Designing a nanobody against the transcriptional repressor TraM

The nanobody covered a mostly helical surface of TraM, where charged side chains lay among hydrophobic ones, and reached onto a strand and loops near the ends of the chain.

Target sequence: MELEDANVTKKVELRPLIGLTRGLPPTDLETITIDAIRTHRRLVEKADELFQALPETYKTGQACGGPQHIRYIEASIEMHAQMSALNTLYSILGFIPKVVVN

Starting nanobody: EVQLVESGGGVVQPGGSLRLSCAASGFVFSFYIMSWVRQAPGKGPEWVSSIDADGDITLYADSVKGRFTISRDNSKNTLYLQMNSLRPEDTALYYCARDKFPGSVETVDVSSQGTLVTVSS

In silico complex, binder last:
Amino acid sequence: MELEDANVTKKVELRPLIGLTRGLPPTDLETITIDAIRTHRRLVEKADELFQALPETYKTGQACGGPQHIRYIEASIEMHAQMSALNTLYSILGFIPKVVVN
Amino acid sequence: EVQLVESGGGVVQPGGSLRLSCAASGFVFSFYIMSWVRQAPGKGPEWVSSIDADGDITLYADSVKGRFTISRDNSKNTLYLQMNSLRPEDTALYYCARDKFPGSVETVDVSSQGTLVTVSS
């Protein structure tokens, strides 16, 4: 599969979602996907806020460790995991649904 | 403080090309969906294009599809719009935006001041 591996911009997938969503009506799958989009945005904002609250020596990589740094890392893990789930839902749904602002 | 500063606008002949750049600061750029929005004289804002956080998913308005390319360089905190085969109807103030959700102008949470693109013979 050498030609397939030439595409270095492959997304990470959460493949158990394929089985979990099997047989759902398209409108339910779209609802789940929109909810996942909104959740991902909240996780982005949380991780960004925690990064900005780090001391400057942490932002530059001069310092590491401790409870504040752990909180940021944990938020970042949550955000990336949600993005993997979201990318998989996009693949199952076949399009990116439009999210309306209420 | 969140800042978006764009550049690269100007006057170009029909059929020509321009590349817009947008420098971001005050937030973790690589976390956010980014968009280009334009406003032609006498019209409301129009969504042009969106790109996801890592640059793998791109979306375009039908009016620009095939002619415009959105891209980003997360190492430089910079968003780009390559505009080819420009037409007089592409004349507008172009601004970059940090977006909540792609595909519309109503979801923009931060935008730049804009750079004017004029396509005229």

All structures and binding outcomes here were computed, not measured. Residues are numbered sequentially along each chain, without an antibody numbering scheme.

At the start, binder V28, F31 and Y32 gathered around target D48, while binder D99, K100 and D109 met target R41. Binder F101 lay against target I37, R38 and V99, and binder D52, D54 and D56 formed salt bridges with target K11. This design was the first reference, meaning the best so far, on which each new design was built and against which it was judged.

1. I57→W and K100→R were checked in silico and looked like an upgrade. Binder W57 kept the isoleucine's contacts with target Y90 and I96 but not with target K11, which also lost its salt bridge to binder D52. Binder R100 lay against target R41, as the lysine had. The broad indole may have covered the hydrophobic patch better, although either substitution could have been responsible. Both were carried forward.

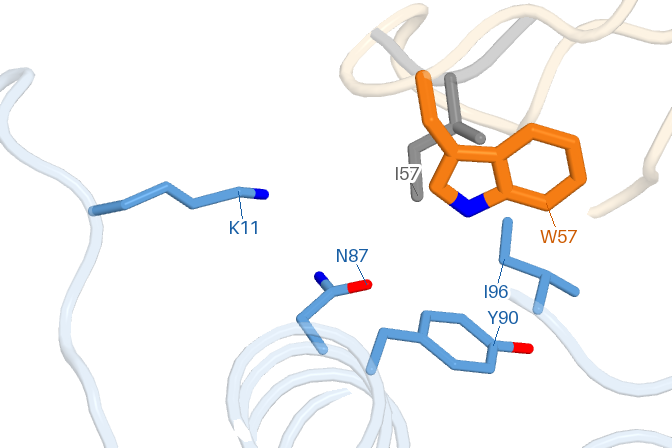
I57→W, with the old side chain gray, the new one orange, and target K11, N87, Y90 and I96 blue. Each close-up shows one of several predicted models, with close polar atoms joined by dashes; the description keeps to bonds found in a majority of the models.

2. Given F27→L and F101→R, the model expected diminished binding. Binder position 27 only grazed target D48 and Q52 with either side chain. Binder R101 gave up the ring's packing against target I37, R38 and V99 and brought a positive charge near target R41. The pose moved, and a new salt bridge from binder D99 to target R41 apparently did not compensate. The reference stood.

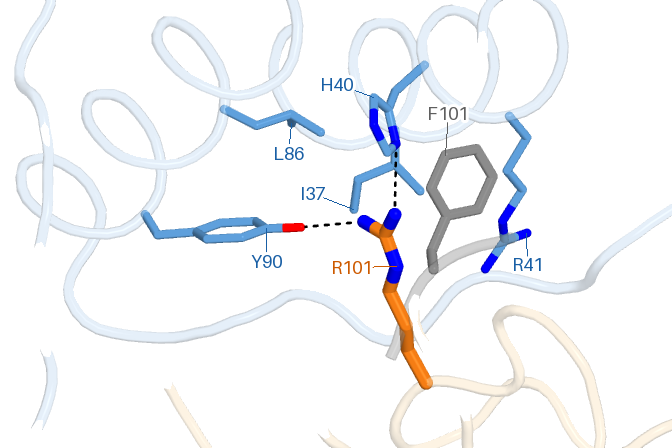
F101→R near target I37, H40 and R41, with the old binder laid onto the new pose.

3. Per the model, W57→I with R100→F probably impaired recognition of TraM. The restored isoleucine found no stable contact, while binder F100 still met target R41. The nanobody shifted, and its Y32 and D99 lost their contacts with that arginine. Restoring a residue thus did not restore its earlier contacts, and neither substitution was kept.

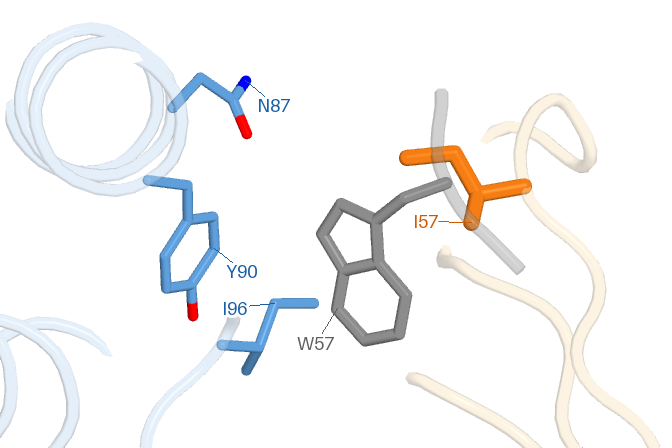
W57→I beside target N87, Y90 and I96.

4. Against the reference, the W57→M and T107→V design lost heavily on predicted affinity and was dropped. Binder W57 had covered target Y90 and I96, and binder T107 had touched target V101. The variant could not be placed reliably, so the idea that flexible methionine was a poor substitute for a flat ring remained an inference.

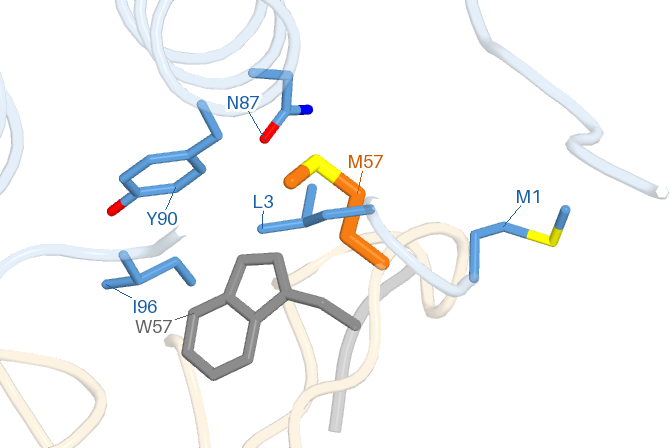
W57→M with target M1, L3, Y90 and I96.

5. D54→G with W57→T looked like a large downgrade in silico, leaving the reference in place. Binder D54 had held no steady contact, which cast suspicion on losing the tryptophan's cover of target Y90 and I96. Glycine could also have loosened the binder loop, and no dependable pose emerged to distinguish these explanations.

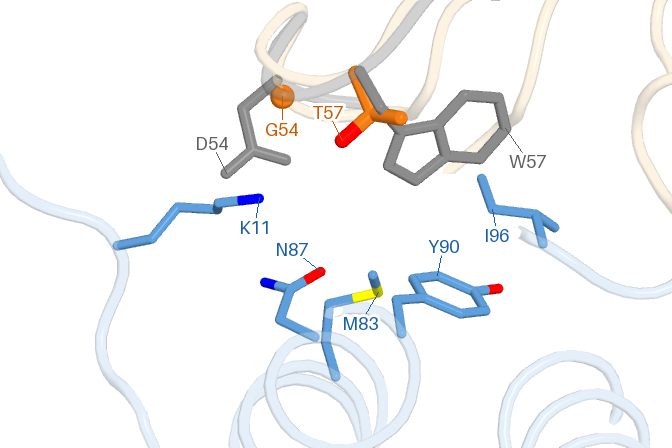
W57→T and D54→G near target K11, M83, Y90 and I96.

6. With W57→Q and D109→E, binding was expected to weaken. Binder E109 reproduced the aspartate's salt bridge to target R41 and its closeness to the like-charged target E45. Binder Q57, however, merely brushed target K11 and I96. Lost hydrophobic packing on target Y90 and I96 was the likelier cause, and the reference was retained.

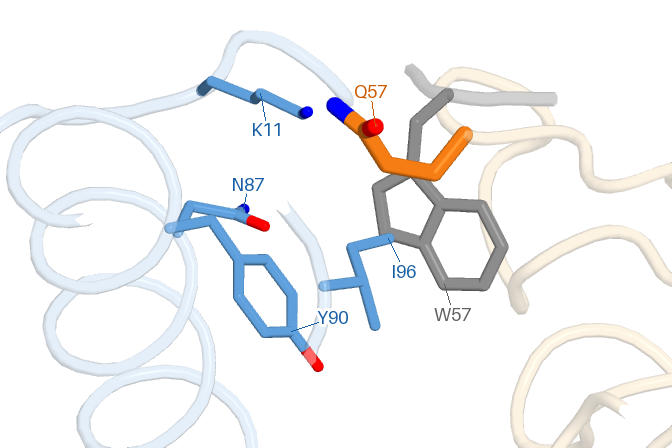
W57→Q beside target K11, N87, Y90 and I96.

7. According to the model, D99→S and T107→F probably harmed recognition. Binder S99 preserved the backbone hydrogen bond to target R41, and binder F107 added target V99 to the existing contact with target V101. Binder R100 now had its charge near target R41, perhaps less well tolerated without the neighbouring aspartate. Despite the added packing, the pair was discarded.

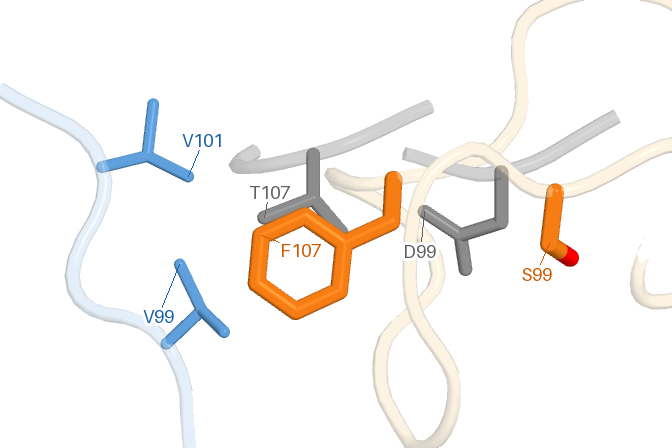
T107→F and D99→S, shown with target V99 and V101.

8. The F31→M and R100→A design fell far behind the reference on predicted affinity and was set aside. Binder M31 retained the ring's contacts with target A47, D48 and M79 and added target Y72, but binder A100 scarcely reached target R41, and the pose changed. Losing either the rigid ring or the long arginine side chain could have mattered.

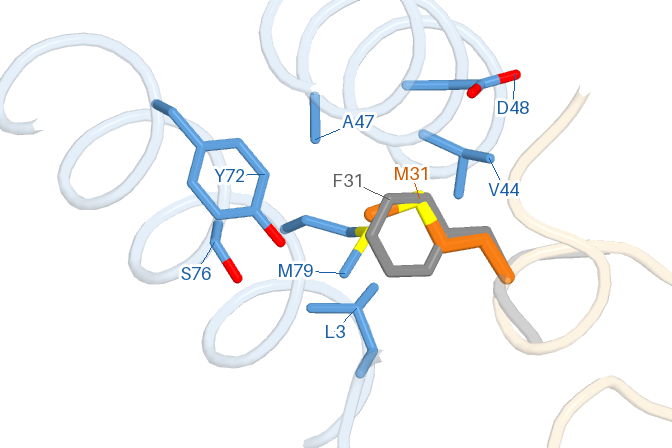
F31→M among target A47, D48, Y72 and M79.

9. Checked computationally, F31→E with W57→G appeared to be a severe downgrade, with no trustworthy pose. Glutamate put a negative charge at a position that had faced target A47, M79 and the acidic D48, while glycine removed the side chain covering target Y90 and I96. Both were plausible liabilities, and neither was kept.

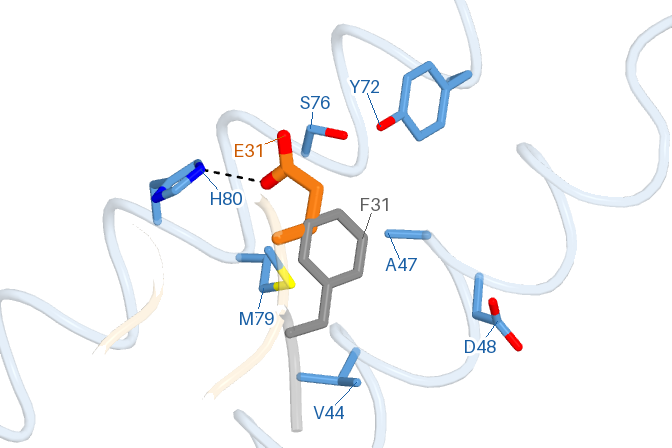
F31→E among target V44, A47, D48 and M79.

10. Given G26→H and F101→D, the model expected greatly diminished binding and settled on no clear arrangement. Binder G26 had only skimmed target Q52, whereas binder F101 had rested on target I37, R38 and V99. Aspartate probably could not replace that nonpolar packing, even with target arginines nearby. The reference was unchanged.

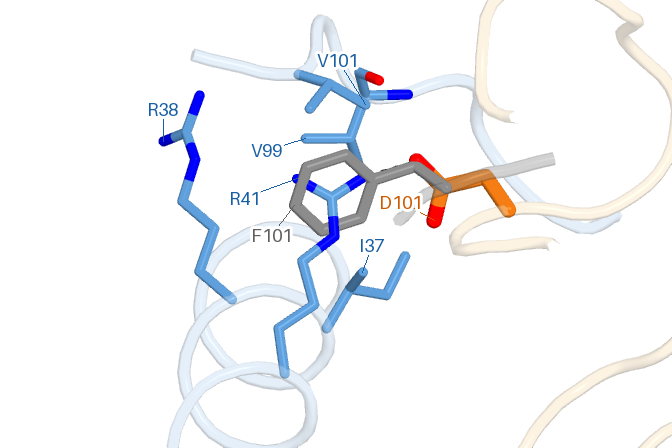
F101→D near target I37, R38, R41 and V99.

11. Per the model, F31→L with F101→R probably impaired recognition severely, and the pair was rejected. Both rings, one against target M79 and the other against target I37 and V99, were gone, and no reliable pose remained. Design 2 had carried the same arginine with a smaller loss, suggesting that leucine was less acceptable at binder position 31 than at 27.

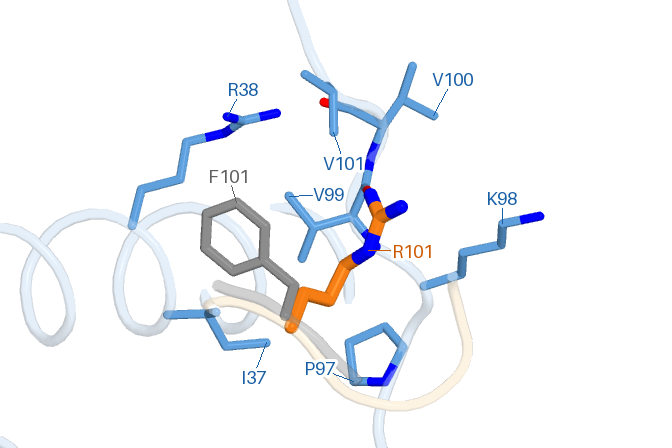
F101→R near target I37, R38 and V99, with the variant laid onto the earlier design's pose.

12. Against the reference, the D56→A and G103→Q design won on predicted affinity. Binder A56 largely surrendered the aspartate's contact with target K11. Where glycine had made no lasting contact, binder Q103 hydrogen-bonded to the backbone of target I96, and binder F101 gained packing against target R41. The new bond was a plausible explanation, though not isolated from the alanine's effect. Both substitutions entered the reference.

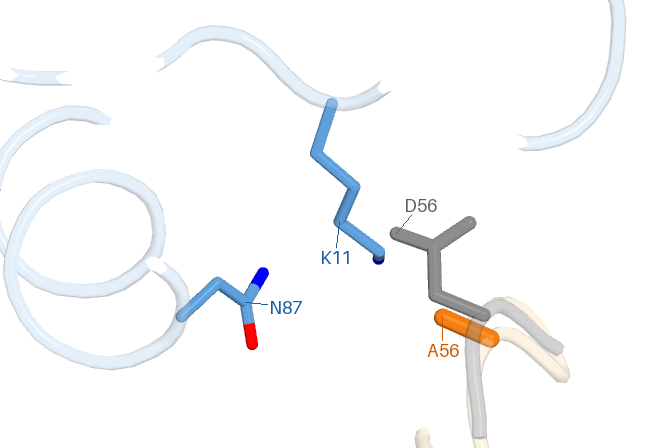
D56→A beside target K11 and N87.

13. W57→Q and R100→L looked like a major downgrade in silico and were not adopted. The old side chains had met target Y90 and I96 and target R41, respectively; the new ones could not be located with confidence. Glutamine at binder position 57 again accompanied a loss, but the partner substitution and the reference both differed from design 6.

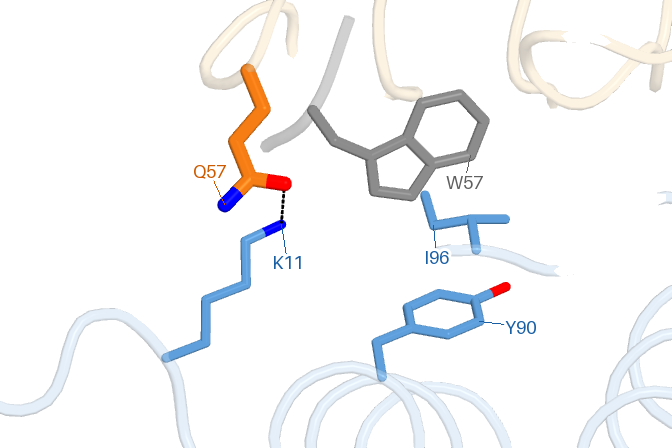
W57→Q with target K11, Y90 and I96.

14. With V28→T and P102→G, the model expected improved binding. Binder T28 kept the backbone hydrogen bond to target D48 and exchanged valine's packing on target D48 and F51 for hydrogen bonds to target D48 and Q52, polar partners suited to a hydroxyl. Binder G102 lost proline's faint contact with target I96, but its flexibility may have helped binder Q103, which now also bonded to the backbone of target P97 and lay against target K98. Either could have contributed, and both were carried forward.

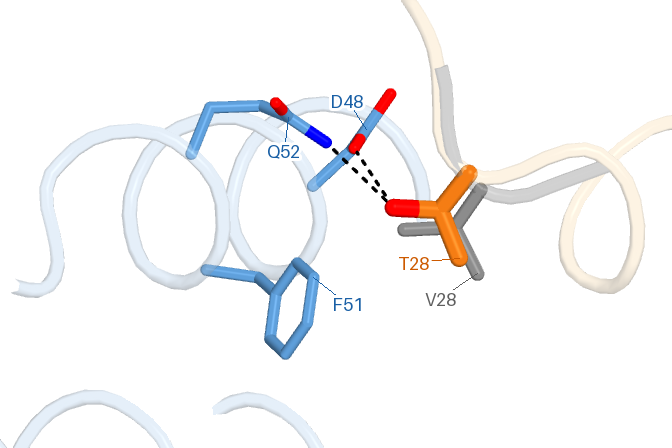
V28→T beside target D48, F51 and Q52.

15. The model indicated that D99→Y with F101→I probably damaged recognition badly, so the reference stayed. Binder D99 had made a backbone hydrogen bond to target R41, and binder F101 had nestled among target I37, R38, R41, V99 and V101. No credible pose was found. Isoleucine may have fitted that site poorly, or tyrosine may have disturbed the binder loop.

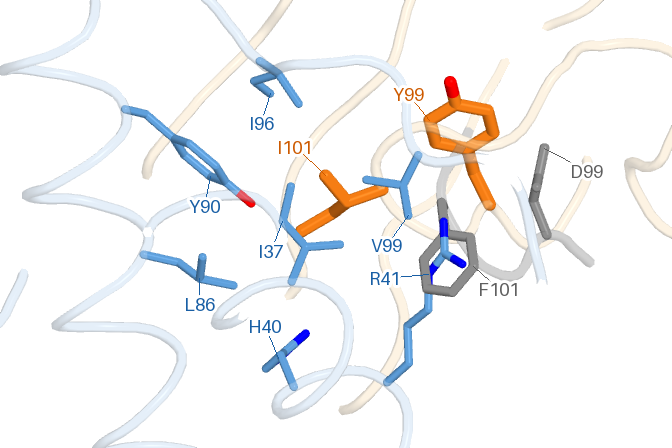
F101→I and D99→Y near target I37, R41, I96 and V99.

16. The R98→A and Q103→N design lost to the reference by a wide margin on predicted affinity and was discarded. Alanine removed a like charge near target R41, but the arginine may also have supported the binder's own loop. Asparagine, one carbon shorter than glutamine, may have failed to reach the backbone of target I96 and P97. The pose was too uncertain to decide.

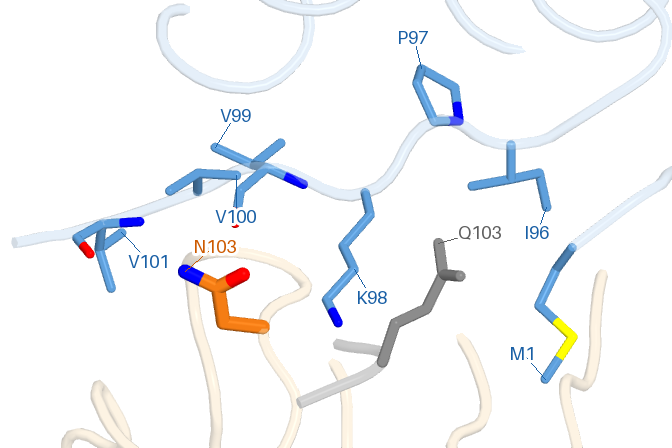
Q103→N near target I96, P97 and K98, with the variant laid onto the earlier design's pose.

17. F31→Y and R100→Y were checked in silico and looked like a downgrade. Binder Y31 kept its predecessor's contacts, added target V44 and hydrogen-bonded to target Y72, while binder Y100 still lay against target R41. These contacts did not explain the loss. Neither substitution was retained.

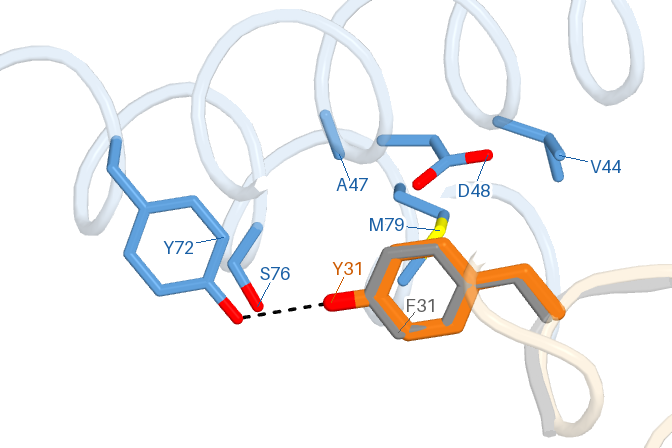
F31→Y among target V44, D48, Y72 and M79.

Design 14 was the best overall and was predicted to bind far better than the start. It carried V28→T, D56→A, I57→W, K100→R, P102→G and G103→Q.

Final nanobody: EVQLVESGGGVVQPGGSLRLSCAASGFTFSFYIMSWVRQAPGKGPEWVSSIDADGAWTLYADSVKGRFTISRDNSKNTLYLQMNSLRPEDTALYYCARDRFGQSVETVDVSSQGTLVTVSS

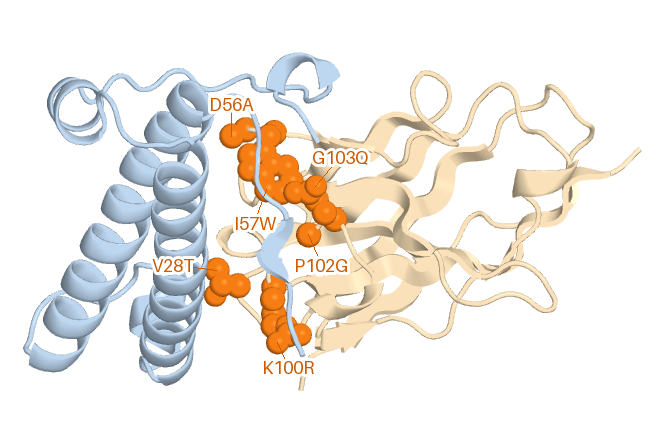
The whole final complex, with TraM pale blue, the nanobody pale orange and side chains that differ from the start as orange spheres.

Because substitutions came in pairs, the preferences of single positions remained inferences. The predictions favored three aromatic anchors on the binder: F31 against target A47, D48 and M79, W57 over target Y90 and I96, and F101 between the helix bearing target I37 and the strand bearing target V99. Around them, they favored a small hydroxyl side chain at binder position 28 for target D48 and Q52, and a flexible G102 beside a long amide, Q103, that reached the target backbone. Target R41 was best met by binder D99, R100 and an acidic residue at 109, along with Y32, which was never varied.

The predictions argued against replacing any of the three anchors, even with another hydrophobic residue, against placing a charge at binder position 31 or 101, and against exchanging binder R100 for an uncharged side chain. Every design that did so was expected to bind less well.